# Reshaping a minibinder against an Aeromonas response regulator

The target, from an Aeromonas DNA-binding response regulator: MPSPSQLPLYLVDDDRAVLDALRFMLESSELALDCFDDGARFLAEVDLNLPACLILDCRMPGLSGPELQQRLKEAQSPIAILFLTGHGDVPLAVESLKQGAIDFLQKPVKLAPLLGAIDRAWQVTRGAATRLAHRRAYRRLPPREHQLLQLIAQGHKNQQIASTLCISVRTVEVCRASLMKRLEVESMAELMLLYADVTSTPD

The starting binder, 80 residues long: MLTREERREFFELFKKLLKEAMKEVGLDPKDIEELSENPELRRRVYETLRRLFRERREGIFDKFDEKEISKYFYALFGFN

Predicted starting complex, target first:
């Protein structure tokens, strides 16, 4: 990956003038903008499992902005959405925020607010991609490591865990290290925060 | 109906005329963001751009009406 601060940036809008205008506007900032004039084509061509910022028009024929947002939510995509709104679209924008969009920007889009929103979207999508990776790792844990993590979360000490699982305390220590490595956490505090996150219901 | 290549060619010519219009009103093309912030400069540049478009009706410009100029200018800078 080139710069670790830059992630993919997509635009979906059926208006060619908007696509051309935003691409032109972003050229001076050295940001590559991948444009689609059709939401279905975006869904078919983009890896929805990778972090990215999606600039998304609210009203489009065919697959609308909110419908595309729902498809990404159903795919559990880490992609962060910035909506573009026209005049009179405030109720739609508010609903999109309730459904998880990062922000909305009114057309015509000004460069400085756009760059700020992209930076925020990239921070959010990077975090979401990390949480997705943690959920996948959690789901792939062997049964013993699932049991171990549950006992750790309940506050049990290593000796209590060893008794419950019918293994030695030394084996518990090895399993704890393996578990933390597999979940890519470095401390008990990180492990507990991750556990709380992966066992909670997404909003 | 215009082809993808014709639309691309139009936008390149639009950008050229925009820079010329900016120079005529005394604005450096590098300061294009001032059009987003100053309604009077925006109006003057827009009017100049439309005049230049009418004076240079050749090739691809014959296939586009002034409505296309308005759409691109609005997408970039809006109206007051």
């Amino acid at each position: 990956m080139p710069s670790p601060s830059q992630l993919p940036l997509y635009l979906v809008d059926d208006d060619r003038a908007v696509l051309d205008a935003l691409r032109f506007m972003l050229e001076s900032s050295e940001l590559a903008l991948d444009c689609f004039d059709d939401g279905a084509r975006f869904l078919a061509e983009v890896d929805l499992n990778l972090p990215a910022c999606l600039i998304l028009d609210c009203r489009m024929p065919g697959l609308s902005g909110p419908e595309l947002q729902q498809r990404l939510k159903e795919a559990q995509s880490p992609i962060a959405i910035l909506f573009l709104t026209g005049h009179g679209d405030v109720p739609l924008a508010v609903e999109s925020l309730k459904q998880g969009a990062i922000d909305f920007l009114q057309k015509p889009v000004k460069l400085a607010p756009l760059l700020g929103a992209i930076d925020r979207a990239w921070q959010v999508t990077r975090g979401a991609a990390t949480r997705l990776a943690h959920r996948r790792a959690y789901r792939r844990l062997p049964p013993r490591e699932h049991q171990l993590l549950q006992l750790i979360a309940q506050g049990h000490k290593n000796q209590q865990i060893a008794s419950t699982l019918c293994i030695s305390v030394r084996t518990v220590e090895v399993c704890r290290a393996s578990l933390m490595k597999r979940l890519e956490v470095e401390s008990m505090a990180e492990l507990m925060l991750l556990y709380a996150d992966v066992t909670s219901t997404p909003d | 109906m215009l082809t993808r290549e014709e639309r691309r060619e139009f936008f390149e010519l639009f950008k050229k005329l925009l820079k010329e219009a900016m120079k005529e009103v005394g604005l450096d093309p590098k300061d294009i963001e001032e059009l987003s912030e100053n309604p009077e400069l925006r109006r003057r540049v827009y009017e100049t751009l439309r005049r230049l478009f009418r004076e240079r009706r050749e090739g691809i410009f014959d296939k586009f009406d002034e409505k296309e100029i308005s759409k691109y200018f609005y997408a970039l800078f809006g109206f007051n």

The target site comprised a helical stretch bearing R16, A17, V18, D20, A21, F24 and M25, and a second patch running from loop residues P108, V109 and K110 into helical L111 and A112. Initially, binder helix 1 lay against target R16, D20 and F24, helix 2 against F24 and L111, and helix 4 along the face from A17 to F24.

All structures and binding outcomes here were computed rather than measured. Each design was compared with the working design, the best up to that point. Below, residues belong to the binder unless marked as the target's.

## 1. R7S, F11L and E33I

With R7S, F11L and E33I, the binder was predicted to bind far less avidly. Originally, R7 lay against target R16, F11 against target D20 and F24, and E33 against target L111. The variant could not be placed reliably, so its contacts offered no explanation. The starting sequence remained the working design.

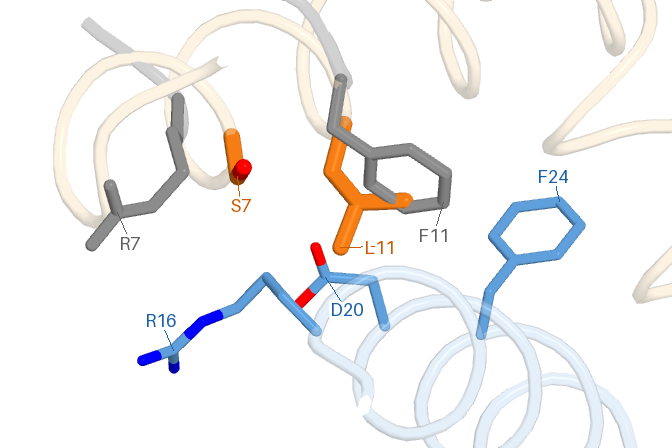
F11L and R7S near target R16, D20 and F24, with old side chains gray, new ones orange and target residues blue. The close-ups each come from a single predicted structure, whose polar contacts are dashed; the text follows the consensus of the predictions, so the two can differ.

## 2. I32M, E37D and T48I

Once I32M, E37D and T48I were introduced, the modelled binding became tighter. In helix 2, M32 preserved the contact with target F24, and D37 formed a salt bridge to target K110 where E37 had no stable partner. E33 gained a hydrogen bond to the backbone of target L111, while position 48 stayed off the interface. The new polar links plausibly helped, and this became the working design.

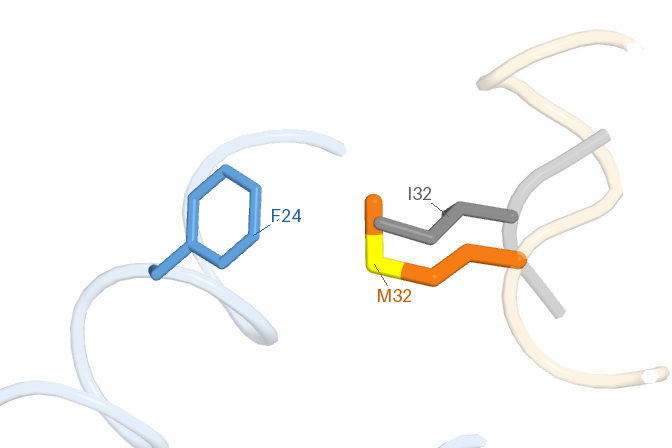
I32M beside target F24.

## 3. E33D, S36I and L76F

The bottom line on E33D, S36I and L76F was greatly improved predicted binding. D33 retained the hydrogen bond to target L111 but now rested against target K110. Whereas S36 had grazed that lysine, I36 pressed against both it and target P108. In helix 4, F76 added target M25 to leucine's contacts with target A21 and F24.

Broader nonpolar contact probably outweighed the loss of a salt bridge between K15 and target E27. All three replacements were carried forward.

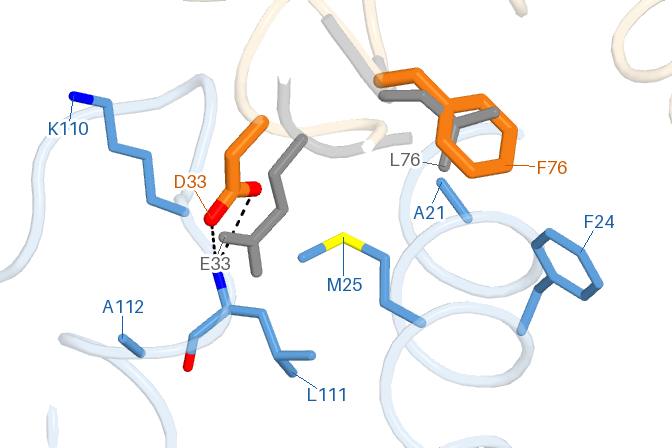
L76F and E33D with target A21, F24, M25, K110, L111 and A112.

## 4. F11Y, D33E and D37E

The F11Y, D33E and D37E variant showed reduced binding in the prediction. Y11 added a hydrogen bond to the backbone of target D20, both lengthened acids kept their partners, and K15 regained its bridge to target E27. However, F76 lost target M25, suggesting that extra polar links did not make up for poorer packing. The working design stayed unchanged.

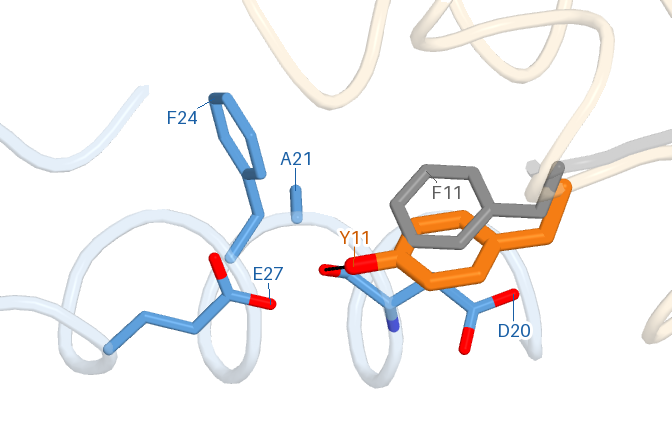
F11Y near target D20, A21, F24 and E27.

## 5. Y72I, A75I and G78D

With Y72I, A75I and G78D, the binder was expected to hold the target much more weakly. Y72 had contacted target A17 and hydrogen-bonded to target D20, A75 had fitted against target A17 and V18, and loop residue G78 had brushed target P108. No dependable complex emerged. Isoleucine cannot supply tyrosine's hydrogen bond and might have crowded position 75, but these remained conjectures. The variant was dropped.

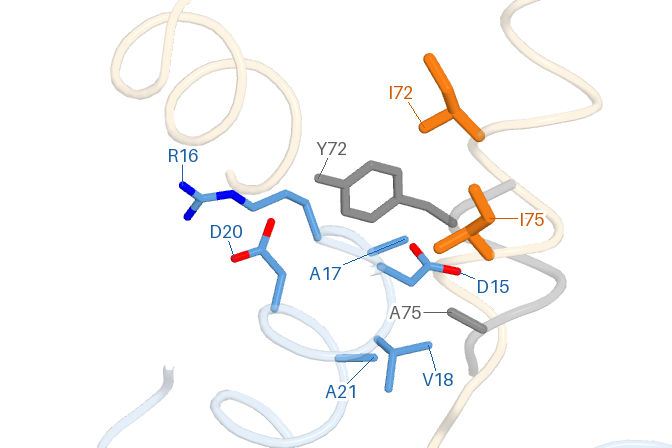
A75I and Y72I, laid onto the earlier pose, with target D15 through V18, D20 and A21.

## 6. K71D, F76L and F77H

Once K71D, F76L and F77H were made, the predicted binding became far weaker. D71 largely lost lysine's contact with target A17, and position 77 still only skimmed target P108. L76 reached target A21 but neither F24 nor M25, so shrinking this side chain probably left the hydrophobic patch poorly covered. None was kept.

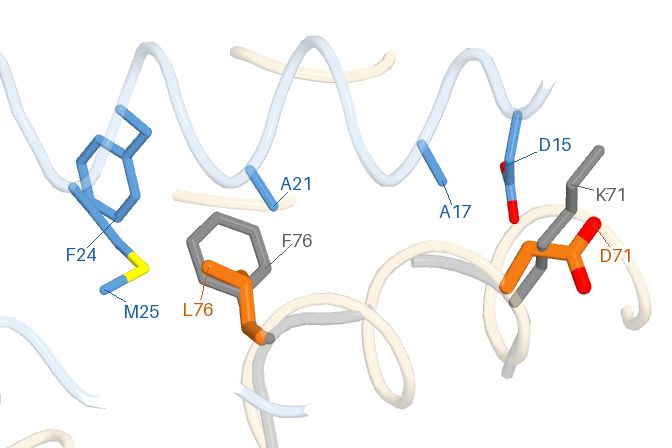
F76L and K71D near target D15, A17, A21, F24 and M25.

## 7. R7I, I36P and K71R

For R7I, I36P and K71R, the computed verdict was much poorer binding. The binder shifted, with I7 meeting target D20 and F24 instead of R16, and R71 pairing with target D15. The binder's N-terminus gained contacts, but K15 and M32 left target F24, and P36 lost target P108 and K110. Proline lacks a backbone hydrogen-bond donor and may have disturbed helix 2. The working design stood.

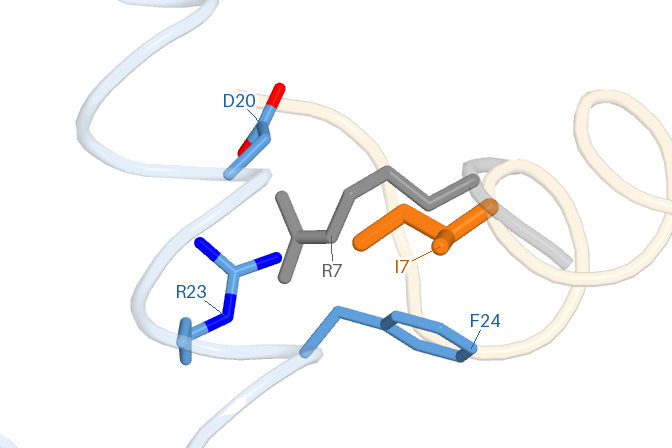
R7I with target D20, R23 and F24, the old binder laid onto the new pose.

## 8. K19Y, F77I and G78V

The K19Y, F77I and G78V variant showed sharply reduced modelled binding. K19 had leaned on target F24, while F77 and G78 had only brushed target P108. No trustworthy pose was obtained, leaving the cause unresolved, and the replacements were discarded.

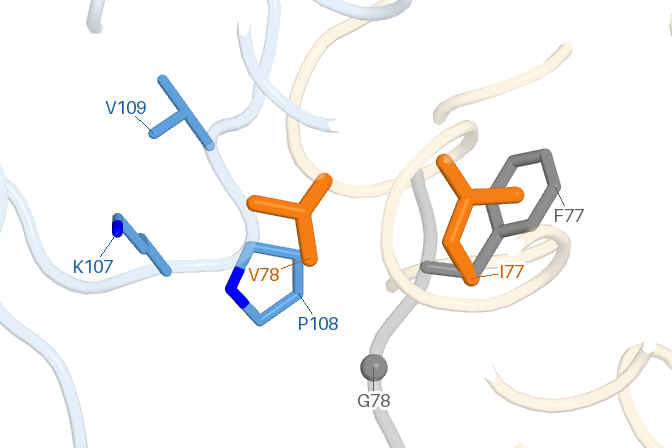
G78V and F77I, laid onto the earlier pose, near target K107, P108 and V109.

## 9. R4E, K15I and I69V

With R4E, K15I and I69V, the binder was predicted to bind more avidly. In helix 1, R4 had no lasting target contact, whereas E4 formed a salt bridge with target R16. I15 took over lysine's contact with target F24, offering the ring a fully nonpolar neighbor. Position 69 stayed off the interface. Either helix 1 change could have helped, and all three entered the working design.

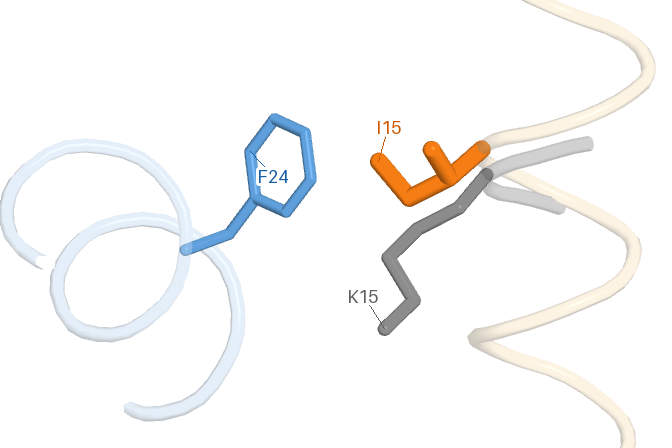
K15I beside target F24.

## 10. F11Y, M32I and D33I

Once F11Y, M32I and D33I were introduced, the binder became far weaker in the model. I32 still met target F24, but Y11 did not. I33 gave up target K110 and the hydrogen bond to target L111, which its side chain could not form. D37 lost its salt bridge, I36 lost target P108, and F76 lost target M25. New contacts with target D15 and D20 apparently could not compensate, and the variant was set aside.

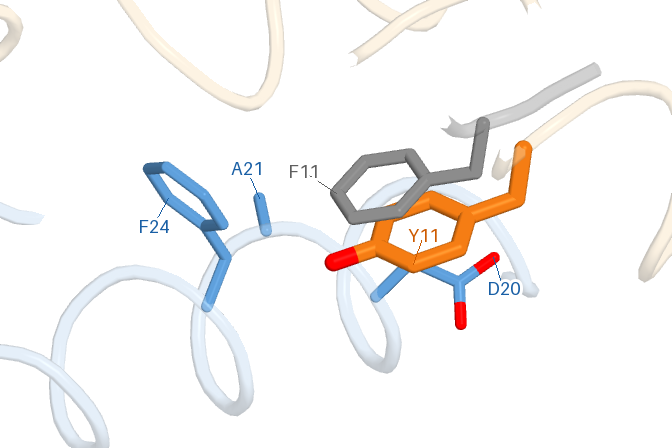
F11Y with target D20, A21 and F24.

## 11. I15V, Y74W and A75N

The predicted result of I15V, Y74W and A75N was much poorer binding. V15 kept target F24, but W74 lost a faint contact with target P108, and N75 left target V18 and scarcely reached A17. The pose moved: L18 and K19 replaced F11 against target F24, and F76 lost target M25. A polar amide may have fitted badly on alanine's small nonpolar footprint. Nothing was carried forward.

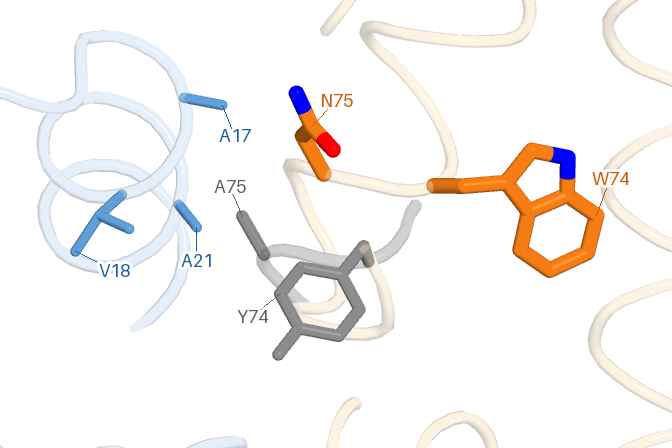
A75N and Y74W near target A17, V18 and A21.

## 12. E4D, F11A and Y72S

The E4D, F11A and Y72S variant showed greatly reduced computed binding. Every replacement shortened a side chain. D4 lost the salt bridge to target R16, A11 lost target F24 and hardly reached D20, and S72 held neither target A17 nor D20. Helix 4 also lost target V18 and M25. Although K19 and M22 picked up target F24, the original side chains' reach seemed to matter more, and they were retained.

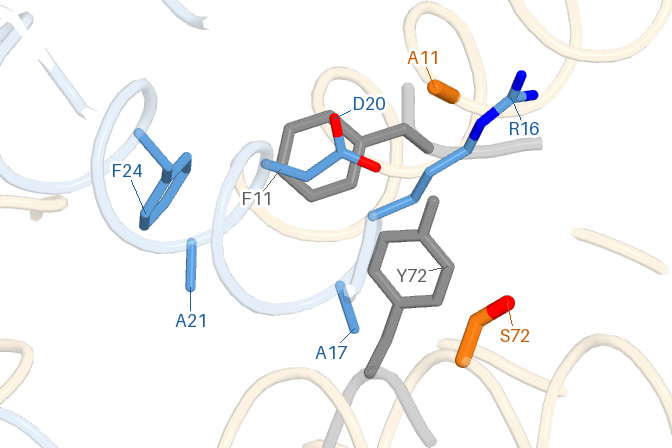
Y72S and F11A with target R16, A17, D20, A21 and F24.

## 13. F11Y, Y74F and A75V

With F11Y, Y74F and A75V, the binder was expected to bind less avidly. V75 preserved the contacts with target A17 and V18, while F74 drifted from target P108 and Y11 lost target F24. F76 lost target M25, though M32 picked it up. That F76 contact had vanished in each Y11 design, hinting that the hydroxyl unsettled the packing, but F11Y was never tested alone. The working design was kept.

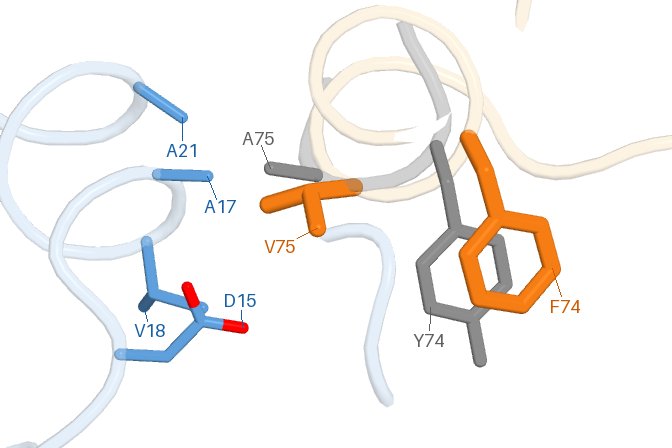
A75V and Y74F near target D15, A17, V18 and A21.

## 14. I15R, M32A and D33E

Once I15R, M32A and D33E were introduced, the predicted binding became neither clearly tighter nor weaker. R15 still lay against target F24, presumably through its long hydrocarbon stem, while A32 no longer reached it. E33 preserved aspartate's contacts with target K110 and L111. These positions appeared somewhat tolerant, although opposing effects could have cancelled. The working design did not change.

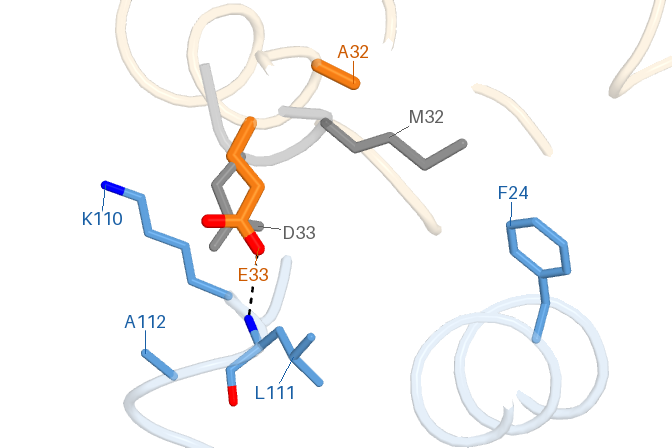
D33E and M32A with target F24, K110, L111 and A112.

## 15. R7K, M32E and F76H

The bottom line on R7K, M32E and F76H was far poorer predicted binding. R7 had rested against target R16, and M32 and F76 had both flanked target F24. The variant had no reliable placement. Putting an acid and a polar ring beside that hydrophobic patch was a plausible cause, but no contacts could confirm it. It was not adopted.

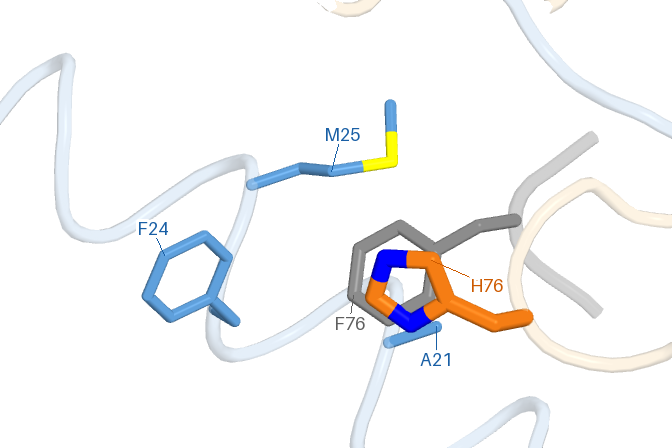
F76H, laid onto the earlier pose, with target A21, F24 and M25.

## 16. I15V, F76L and F77I

The I15V, F76L and F77I variant showed much weaker modelled binding. V15 still met target F24, and I77 remained marginal at target P108. As in design 6, L76 kept only target A21, and here M32 also left target F24. The repetition strengthened the inference that position 76 benefited from phenylalanine's larger surface. The working design stayed.

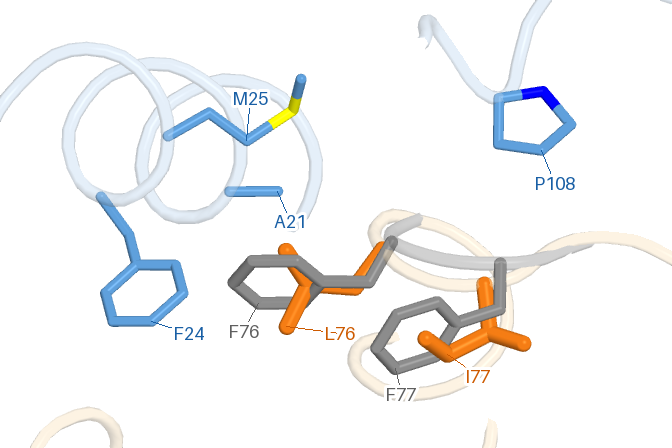
F76L and F77I near target A21, F24, M25 and P108.

## 17. F11I, D33H and F77I

With F11I, D33H and F77I, the binder was predicted to bind far less avidly. I11 kept target D20 but lost F24, H33 lost target K110 and L111, and I77 left target P108. M32 and F76 also slipped from target F24 and M25, respectively. Both patches appeared to have loosened together, and these replacements were dropped.

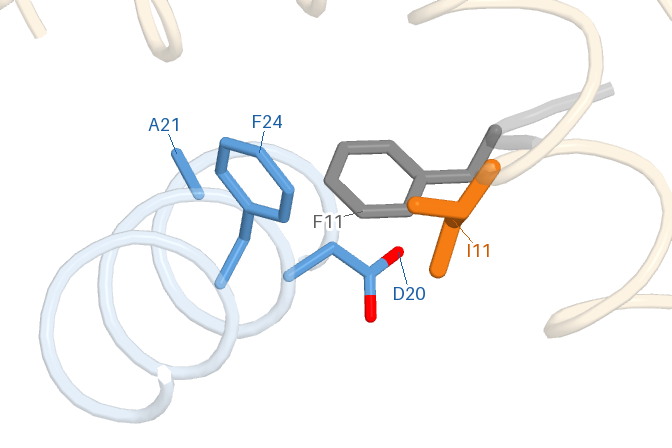
F11I with target D20, A21 and F24.

## What this target wants from a binder

Design 9 was the best overall, with a confidently modelled interface and far better predicted binding than the start. It carried R4E, K15I, I32M, E33D, S36I, E37D, T48I, I69V and L76F.

Its sequence: MLTEEERREFFELFIKLLKEAMKEVGLDPKDMDELIDNPELRRRVYEILRRLFRERREGIFDKFDEKEVSKYFYAFFGFN

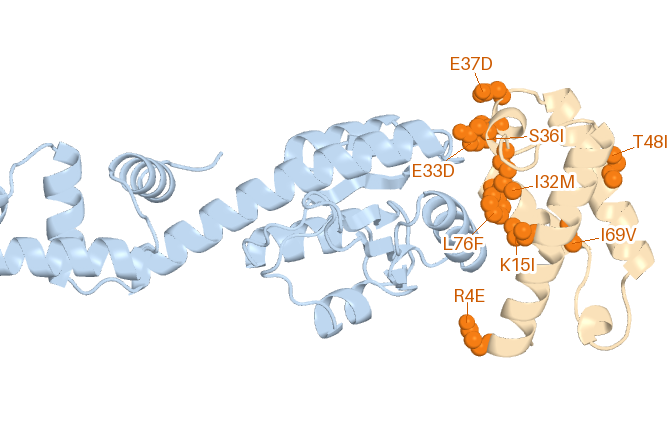
The final complex, with the target pale blue, the binder pale orange and side chains differing from the start as orange spheres.

Because replacements always came in groups, individual preferences remained inferences. The predictions favored a nonpolar cluster around target F24, with phenylalanine at 11 and 76, the latter also covering target A21 and M25. I15 and M32 completed it but seemed more replaceable. Along helix 4, they favored Y72 hydrogen-bonding to target D20 and a small nonpolar residue at 75 against target A17 and V18.

At the second patch, the predictions favored an acid at 33 to hydrogen-bond to the backbone of target L111, isoleucine at 36 against target P108 and K110, and aspartate at 37 to pair with that lysine. Across the site, glutamate at 4 reached target R16, where aspartate fell short.

They disfavored designs that shrank or added polarity to F11 or F76, removed the Y72 ring or the acid at 33, or put proline at 36. Extra salt bridges elsewhere did not rescue predicted binding when the central packing was lost.